The target is a type II toxin-antitoxin system toxin of the PemK/MazF family, from Eubacteriales. Toxins of this family typically cleave RNA.

Target sequence: MIGKICKAITPFYDFKSHKMKNKSRPALVLAKADNEDYVVIPISKVSHSENIDSYYDVKIDPLNYPNTKLTQISYARTHKQTVIHTAELIDPFCDLKSEYPDLYQKILKKRAEFSKEIDKQAAGK

The starting design was a largely helical minibinder of 82 residues: GNSGYNAFGSKRYRAAQDKLLKTFMRIQKQIEKRGKKTDDPKEKAELKKYLKEAENLQERLDLGDNPEDLNDEAEELLEKLQ

The site included a target strand and loop bearing Pro11, Phe12, Tyr13 and Phe15, with His18 and Met20 nearby. It also took in the charged Lys23, Arg25 and Asp37, and the stretch from Arg77 to Glu88. The binder met this surface with its opening loop, its first two helices and the loop after them.

All structures and outcomes described here were computed, with each design judged at its predicted interface, and none was measured.

## Step 1: Phe24 to His

Changing Phe24 to His, in the binder's first helix, made the design rank far lower than the start. The phenyl ring had rested against the target's Tyr13 and Phe15, and the variant could not be placed reliably. Histidine is smaller and more polar, so it probably made a poor partner for these aromatic rings.

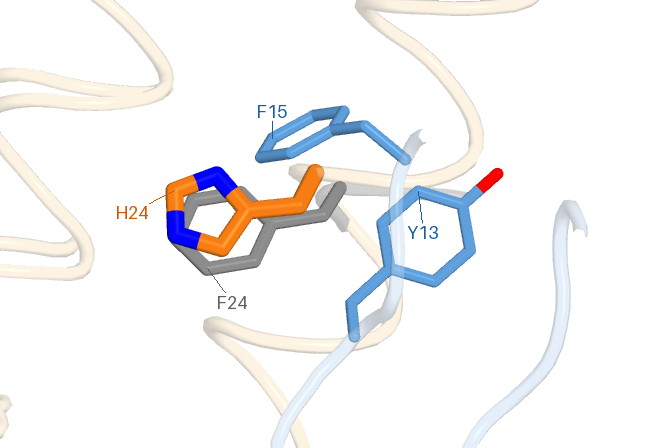
Phe24 to His beside the target's Tyr13 and Phe15, with the old side chain gray, the new one orange and target residues blue. The close-ups each come from a single predicted structure, whose polar contacts are dashed; some don't hold up in repeat predictions, and the text doesn't count them.

## Step 2: Leu21 to Ala

With Leu21 changed to Ala, also in the first helix, the design came out behind in the prediction. Leucine had reached the target's Pro11, Phe12, Tyr13 and Met20, whereas alanine touched only Met20. New contacts from the second helix, including hydrogen bonds to the target's Asn51 and Ser47 backbone, apparently could not make up for the lost nonpolar packing.

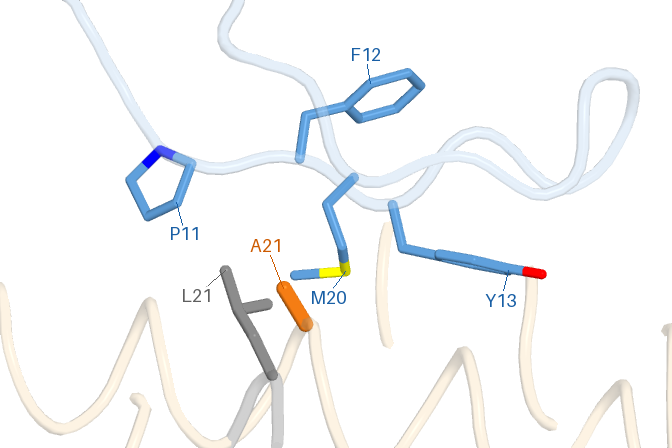
Leu21 to Ala among the target's Pro11, Phe12, Tyr13 and Met20.

## Step 3: Ser10 to Asp

Ser10 to Asp, early in the first helix, underperformed in silico. Serine had hydrogen-bonded to the target's Asp37 through both backbone and side chain, while nestling against Val83, Ile84 and His85. Aspartate held no lasting contact, although the binder's Glu59 picked up the target's Ser47. A carboxylate cannot ordinarily donate a hydrogen bond as a hydroxyl does, and Asp37 may also have repelled it.

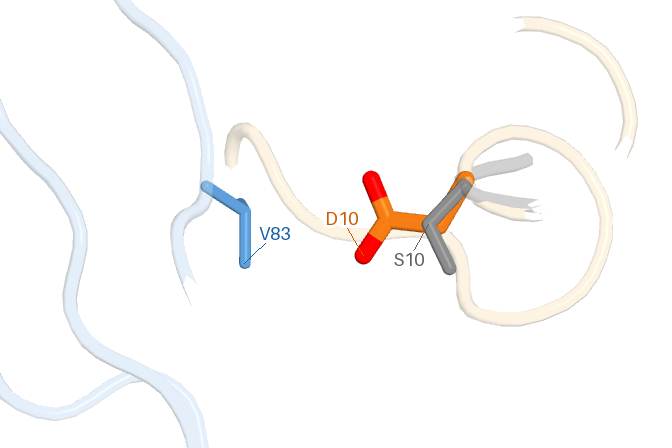
Ser10 to Asp near the target's Val83, with the old binder laid onto the new pose.

## Step 4: Leu63 to Ala

In the second helix, Leu63 to Ala was predicted to stabilize the complex, and this design became the current lead. Both residues hydrogen-bonded to the target's Arg77 through their backbone. Elsewhere, the binder's Asn56 gained a hydrogen bond to the target's His48, and its Gln58 gained contact with Phe15. Removing bulk may have let the helix settle more closely.

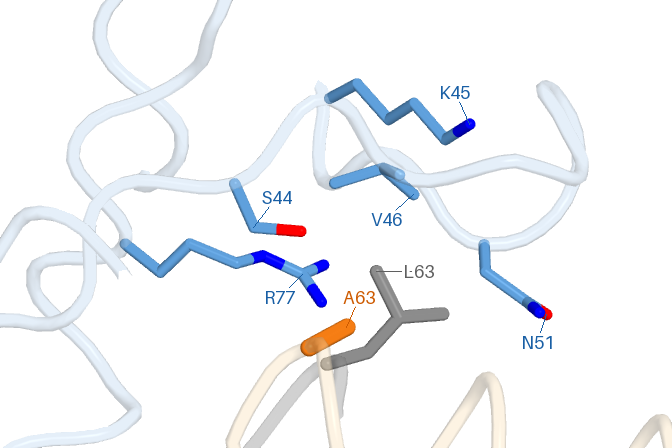
Leu63 to Ala near the target's Ser44, Lys45, Val46, Asn51 and Arg77.

## Step 5: Ala54 to Glu

Ala54 to Glu, in the second helix, came out far behind the current lead in the prediction. The alanine methyl had lain against the target's Phe15, and with glutamate no dependable arrangement of the complex emerged. A longer, charged side chain likely fitted badly beside that nonpolar ring.

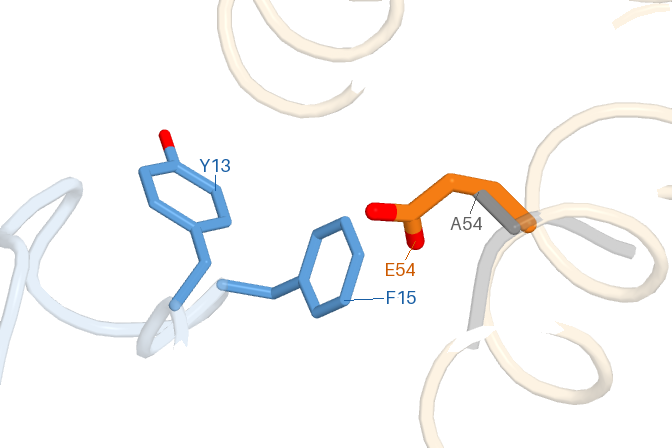
Ala54 to Glu near the target's Tyr13 and Phe15, with the variant laid onto the earlier design's pose.

## Step 6: Ser10 to Gln

The design carrying Ser10 to Gln ranked much lower. Glutamine touched only the target's Val83, giving up the hydrogen bonds to Asp37. The binder's Arg14, Leu21 and Asp62 also lost packing against the target's Pro11, Tyr13 and Arg25, respectively. Since neutral glutamine and acidic aspartate both fell behind, charge alone seemed an insufficient explanation: the site probably favored serine's small size and short-reaching hydroxyl.

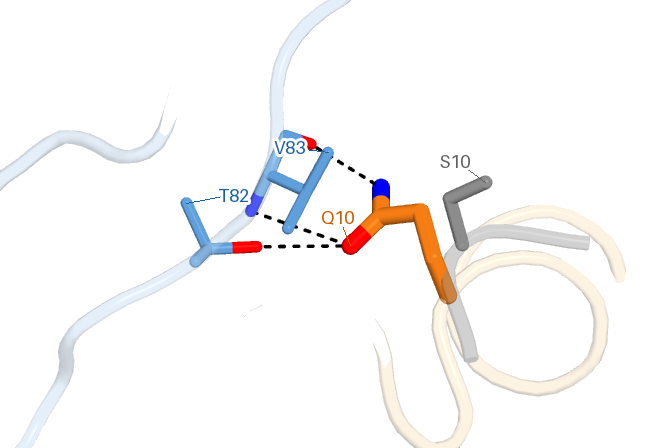
Ser10 to Gln near the target's Thr82 and Val83, with the old binder laid onto the new pose.

## Step 7: Ala63 to Val

Changing Ala63 to Val was predicted to destabilize the complex greatly. Valine kept the backbone hydrogen bond to the target's Arg77 and even added packing there, but the bond between the binder's Asn56 and the target's His48 vanished. Alanine had now outranked both leucine and valine, suggesting that this position had little room to spare. Valine's branching close to the backbone also suits helices poorly.

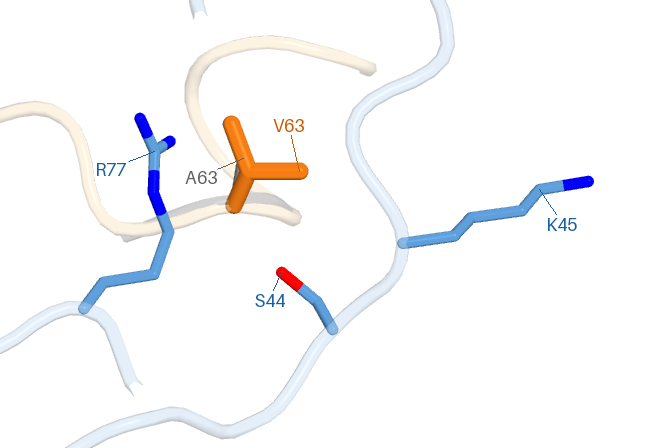
Ala63 to Val beside the target's Ser44, Lys45 and Arg77.

## Step 8: Glu59 to Arg

Glu59 to Arg, a charge reversal in the second helix, underperformed badly in silico. In the current lead, glutamate hydrogen-bonded to the target's His48, but arginine found no steady partner. The binder shifted, its Ser10 losing the bonds to the target's Asp37 and its Tyr5 leaving Ile118. Arginine cannot take over glutamate's role as a hydrogen-bond acceptor, which may have unsettled the whole arrangement.

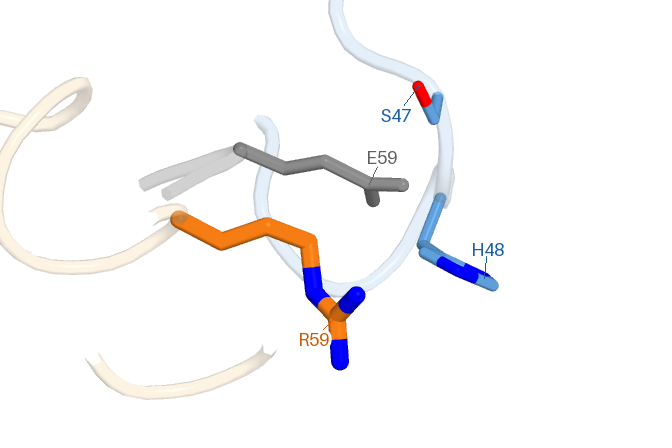
Glu59 to Arg near the target's Ser47 and His48.

## Step 9: Gln58 to Leu

When Gln58 in the second helix became Leu, the design ranked far lower. Glutamine had lain against the target's Phe12, Tyr13 and Phe15 while hydrogen-bonding to the Tyr13 backbone. The variant's position on the target was left uncertain. Aromatic neighbors might seem to invite leucine, but its side chain cannot satisfy a backbone polar group, and that bond may have helped locate the helix.

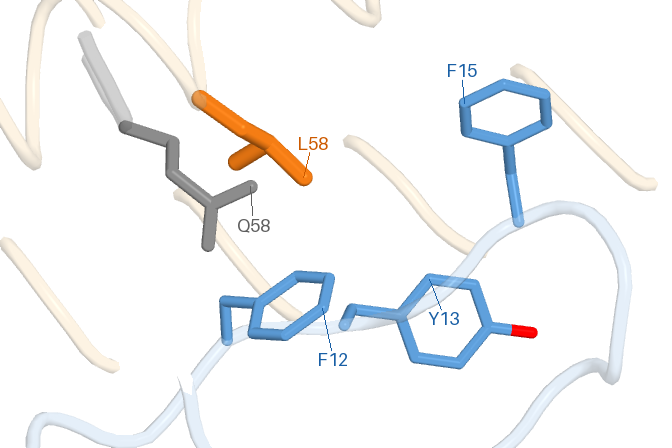
Gln58 to Leu beside the target's Phe12, Tyr13 and Phe15.

## Step 10: Met25 to Glu

Met25 to Glu, in the first helix, ranked about level with the current lead and was not kept. Glutamate touched the target's Tyr13 and Met20 just as methionine had, though the binder's Tyr5 lost contact with the target's Ile118. Its methylene groups plausibly supplied the packing while its charge stayed exposed to water.

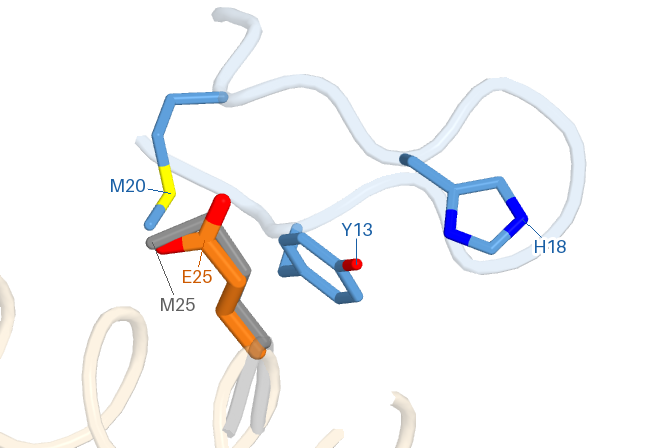
Met25 to Glu near the target's Tyr13, His18 and Met20.

## Step 11: Gly9 to Asp

Gly9 to Asp, in the loop just before the first helix, outperformed the current lead in silico and replaced it. Both residues only grazed the target's Asp37 and Val83, and the binder's Asp62 actually lost its packing and salt bridge with the target's Arg25. The contacts therefore did not explain the gain. Aspartate is less flexible than glycine and often caps the start of a helix, so it may have steadied the binder itself.

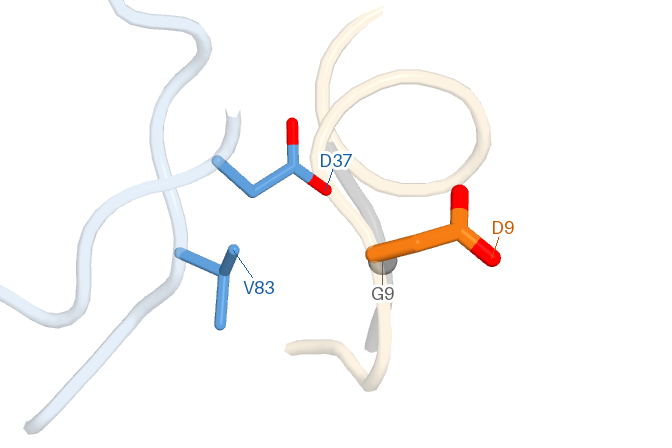
Gly9 to Asp near the target's Asp37 and Val83.

## Step 12: Met25 to Glu

Made on the new lead, Met25 to Glu came out neither ahead nor behind in the prediction, and methionine stayed. Contact with the target's Tyr13 and Met20 again survived. The binder's Asp62 regained its salt bridge to the target's Arg25 without evident benefit, suggesting that this pairing mattered little.

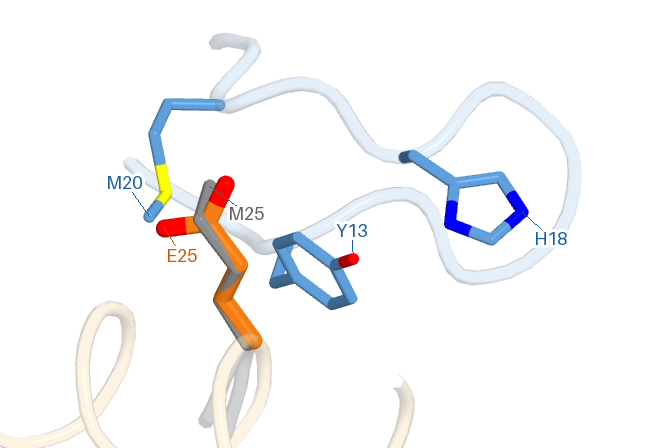
Met25 to Glu with the target's Tyr13, His18 and Met20.

## Step 13: Leu21 to Tyr

A large destabilization of the complex was predicted for Leu21 to Tyr. Tyrosine still touched the target's Pro11, Phe12 and Met20 and added a hydrogen bond to the Pro11 backbone, but lost the target's Tyr13. The binder's own Tyr13, Gln17 and Gln58 also parted from the target's Thr82, Pro11 and Phe15, respectively. Where alanine had seemed too small, this ring was probably too bulky.

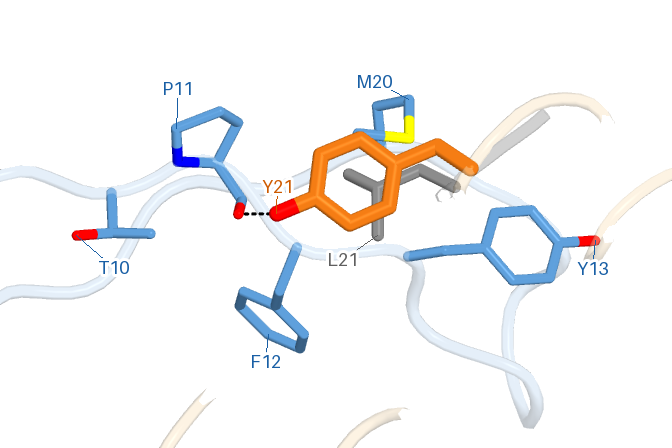
Leu21 to Tyr among the target's Thr10, Pro11, Phe12, Tyr13 and Met20.

## Step 14: Ala7 to Val

Ala7 to Val, in the opening loop, left the ranking essentially unchanged and was set aside. Either residue merely brushed the target's Val83, so the extra nonpolar surface apparently found little to cover.

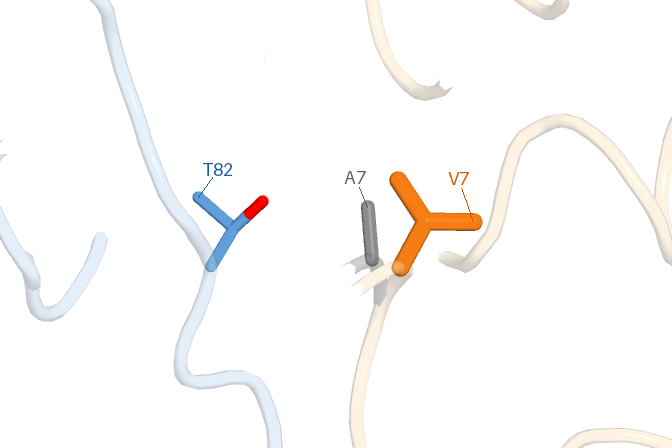
Ala7 to Val near the target's Thr82.

## Step 15: Gln28 to Ala

With Gln28 in the first helix changed to Ala, the design performed about equally in silico, and the current lead stood. Alanine still touched the target's Tyr13 and Phe15, but lost glutamine's hydrogen bonds to Tyr13 and the Phe15 backbone, along with its His18 contact. The binder's Glu32 also left the target's His18 and its Leu21 left Tyr13, while its Asp62 regained Arg25. The lost hydrogen bonds may have been worth little more than bonds to water.

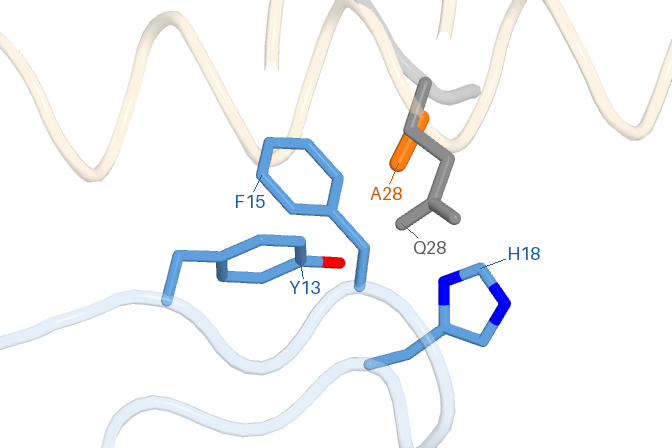
Gln28 to Ala beside the target's Tyr13, Phe15 and His18.

## Step 16: Leu21 to Ile

Leu21 to Ile was predicted to leave the complex about as stable, and was not carried forward. Isoleucine preserved the contacts with the target's Pro11, Phe12, Tyr13 and Met20, and the binder's Lys22 now also reached Met20. Taken with alanine and tyrosine, this suggested that a medium-sized aliphatic side chain mattered more than its exact branching.

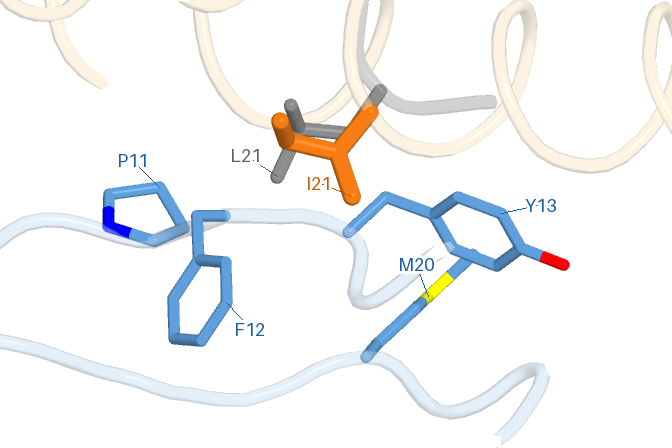
Leu21 to Ile among the target's Pro11, Phe12, Tyr13 and Met20.

## Step 17: Glu55 to Met

Changing Glu55 to Met, in the second helix, produced a near tie in the prediction, so glutamate remained. Both side chains leaned on the target's Phe15. Unlike neighboring position 54, this one accommodated a charge, perhaps because only the stem of the side chain met the ring.

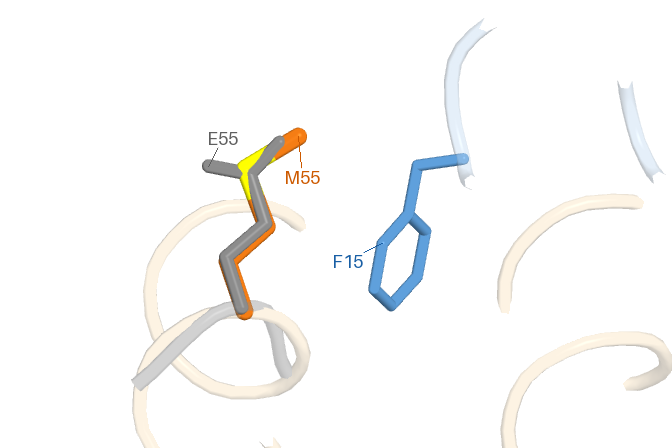
Glu55 to Met beside the target's Phe15.

## Step 18: Asn6 to Ser

Asn6 to Ser, in the opening loop, ranked much the same as the current lead and was not adopted. Asparagine had made a backbone-to-backbone hydrogen bond with the target's Gln81 and rested on Thr82, while serine only skimmed both. Those contacts seemed to contribute little.

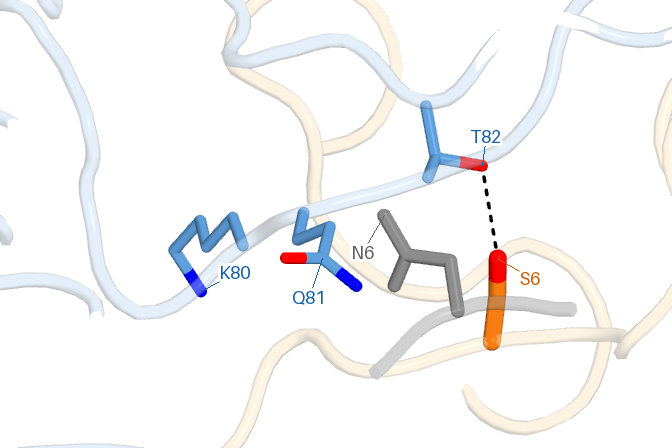
Asn6 to Ser near the target's Lys80, Gln81 and Thr82.

## The resulting design

The best design came from step 11 and carried Leu63 to Ala and Gly9 to Asp. It ranked far higher than the start, with a confidently predicted interface.

Final sequence: GNSGYNAFDSKRYRAAQDKLLKTFMRIQKQIEKRGKKTDDPKEKAELKKYLKEAENLQERLDAGDNPEDLNDEAEELLEKLQ

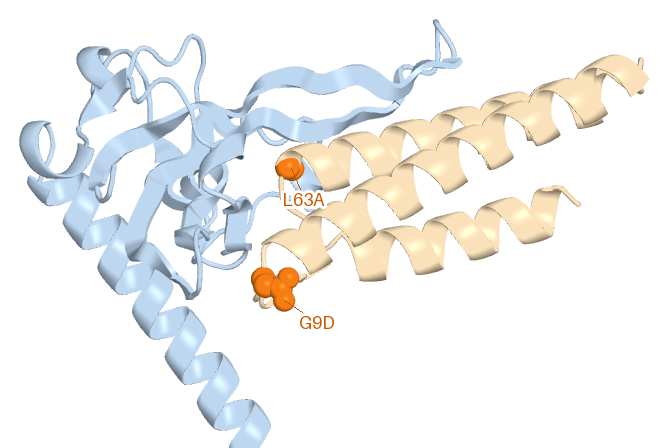
The whole final complex, with the target pale blue, the binder pale orange and the side chains that differ from the start as orange spheres.

## What this target wants from a binder

The predictions favored close nonpolar packing around the target's Pro11, Phe12, Tyr13, Phe15 and Met20. On the binder, that meant leucine or isoleucine at 21, phenylalanine at 24 and a small alanine at 54. They also favored well-placed polar partners: the binder's Ser10 for the target's Asp37, Gln58 for the Tyr13 backbone and Glu59 for His48. Alanine did best at 63, where the backbone met the target's Arg77, and aspartate was preferred to glycine at 9, possibly as a helix cap.

Binder positions 6, 7, 25, 28 and 55 tolerated the substitutions tried. The changes to avoid, by these predictions, were shrinking or enlarging residue 21, making 24 or 54 polar, putting larger side chains at 10 or 63, removing the amide at 58 and reversing the charge at 59.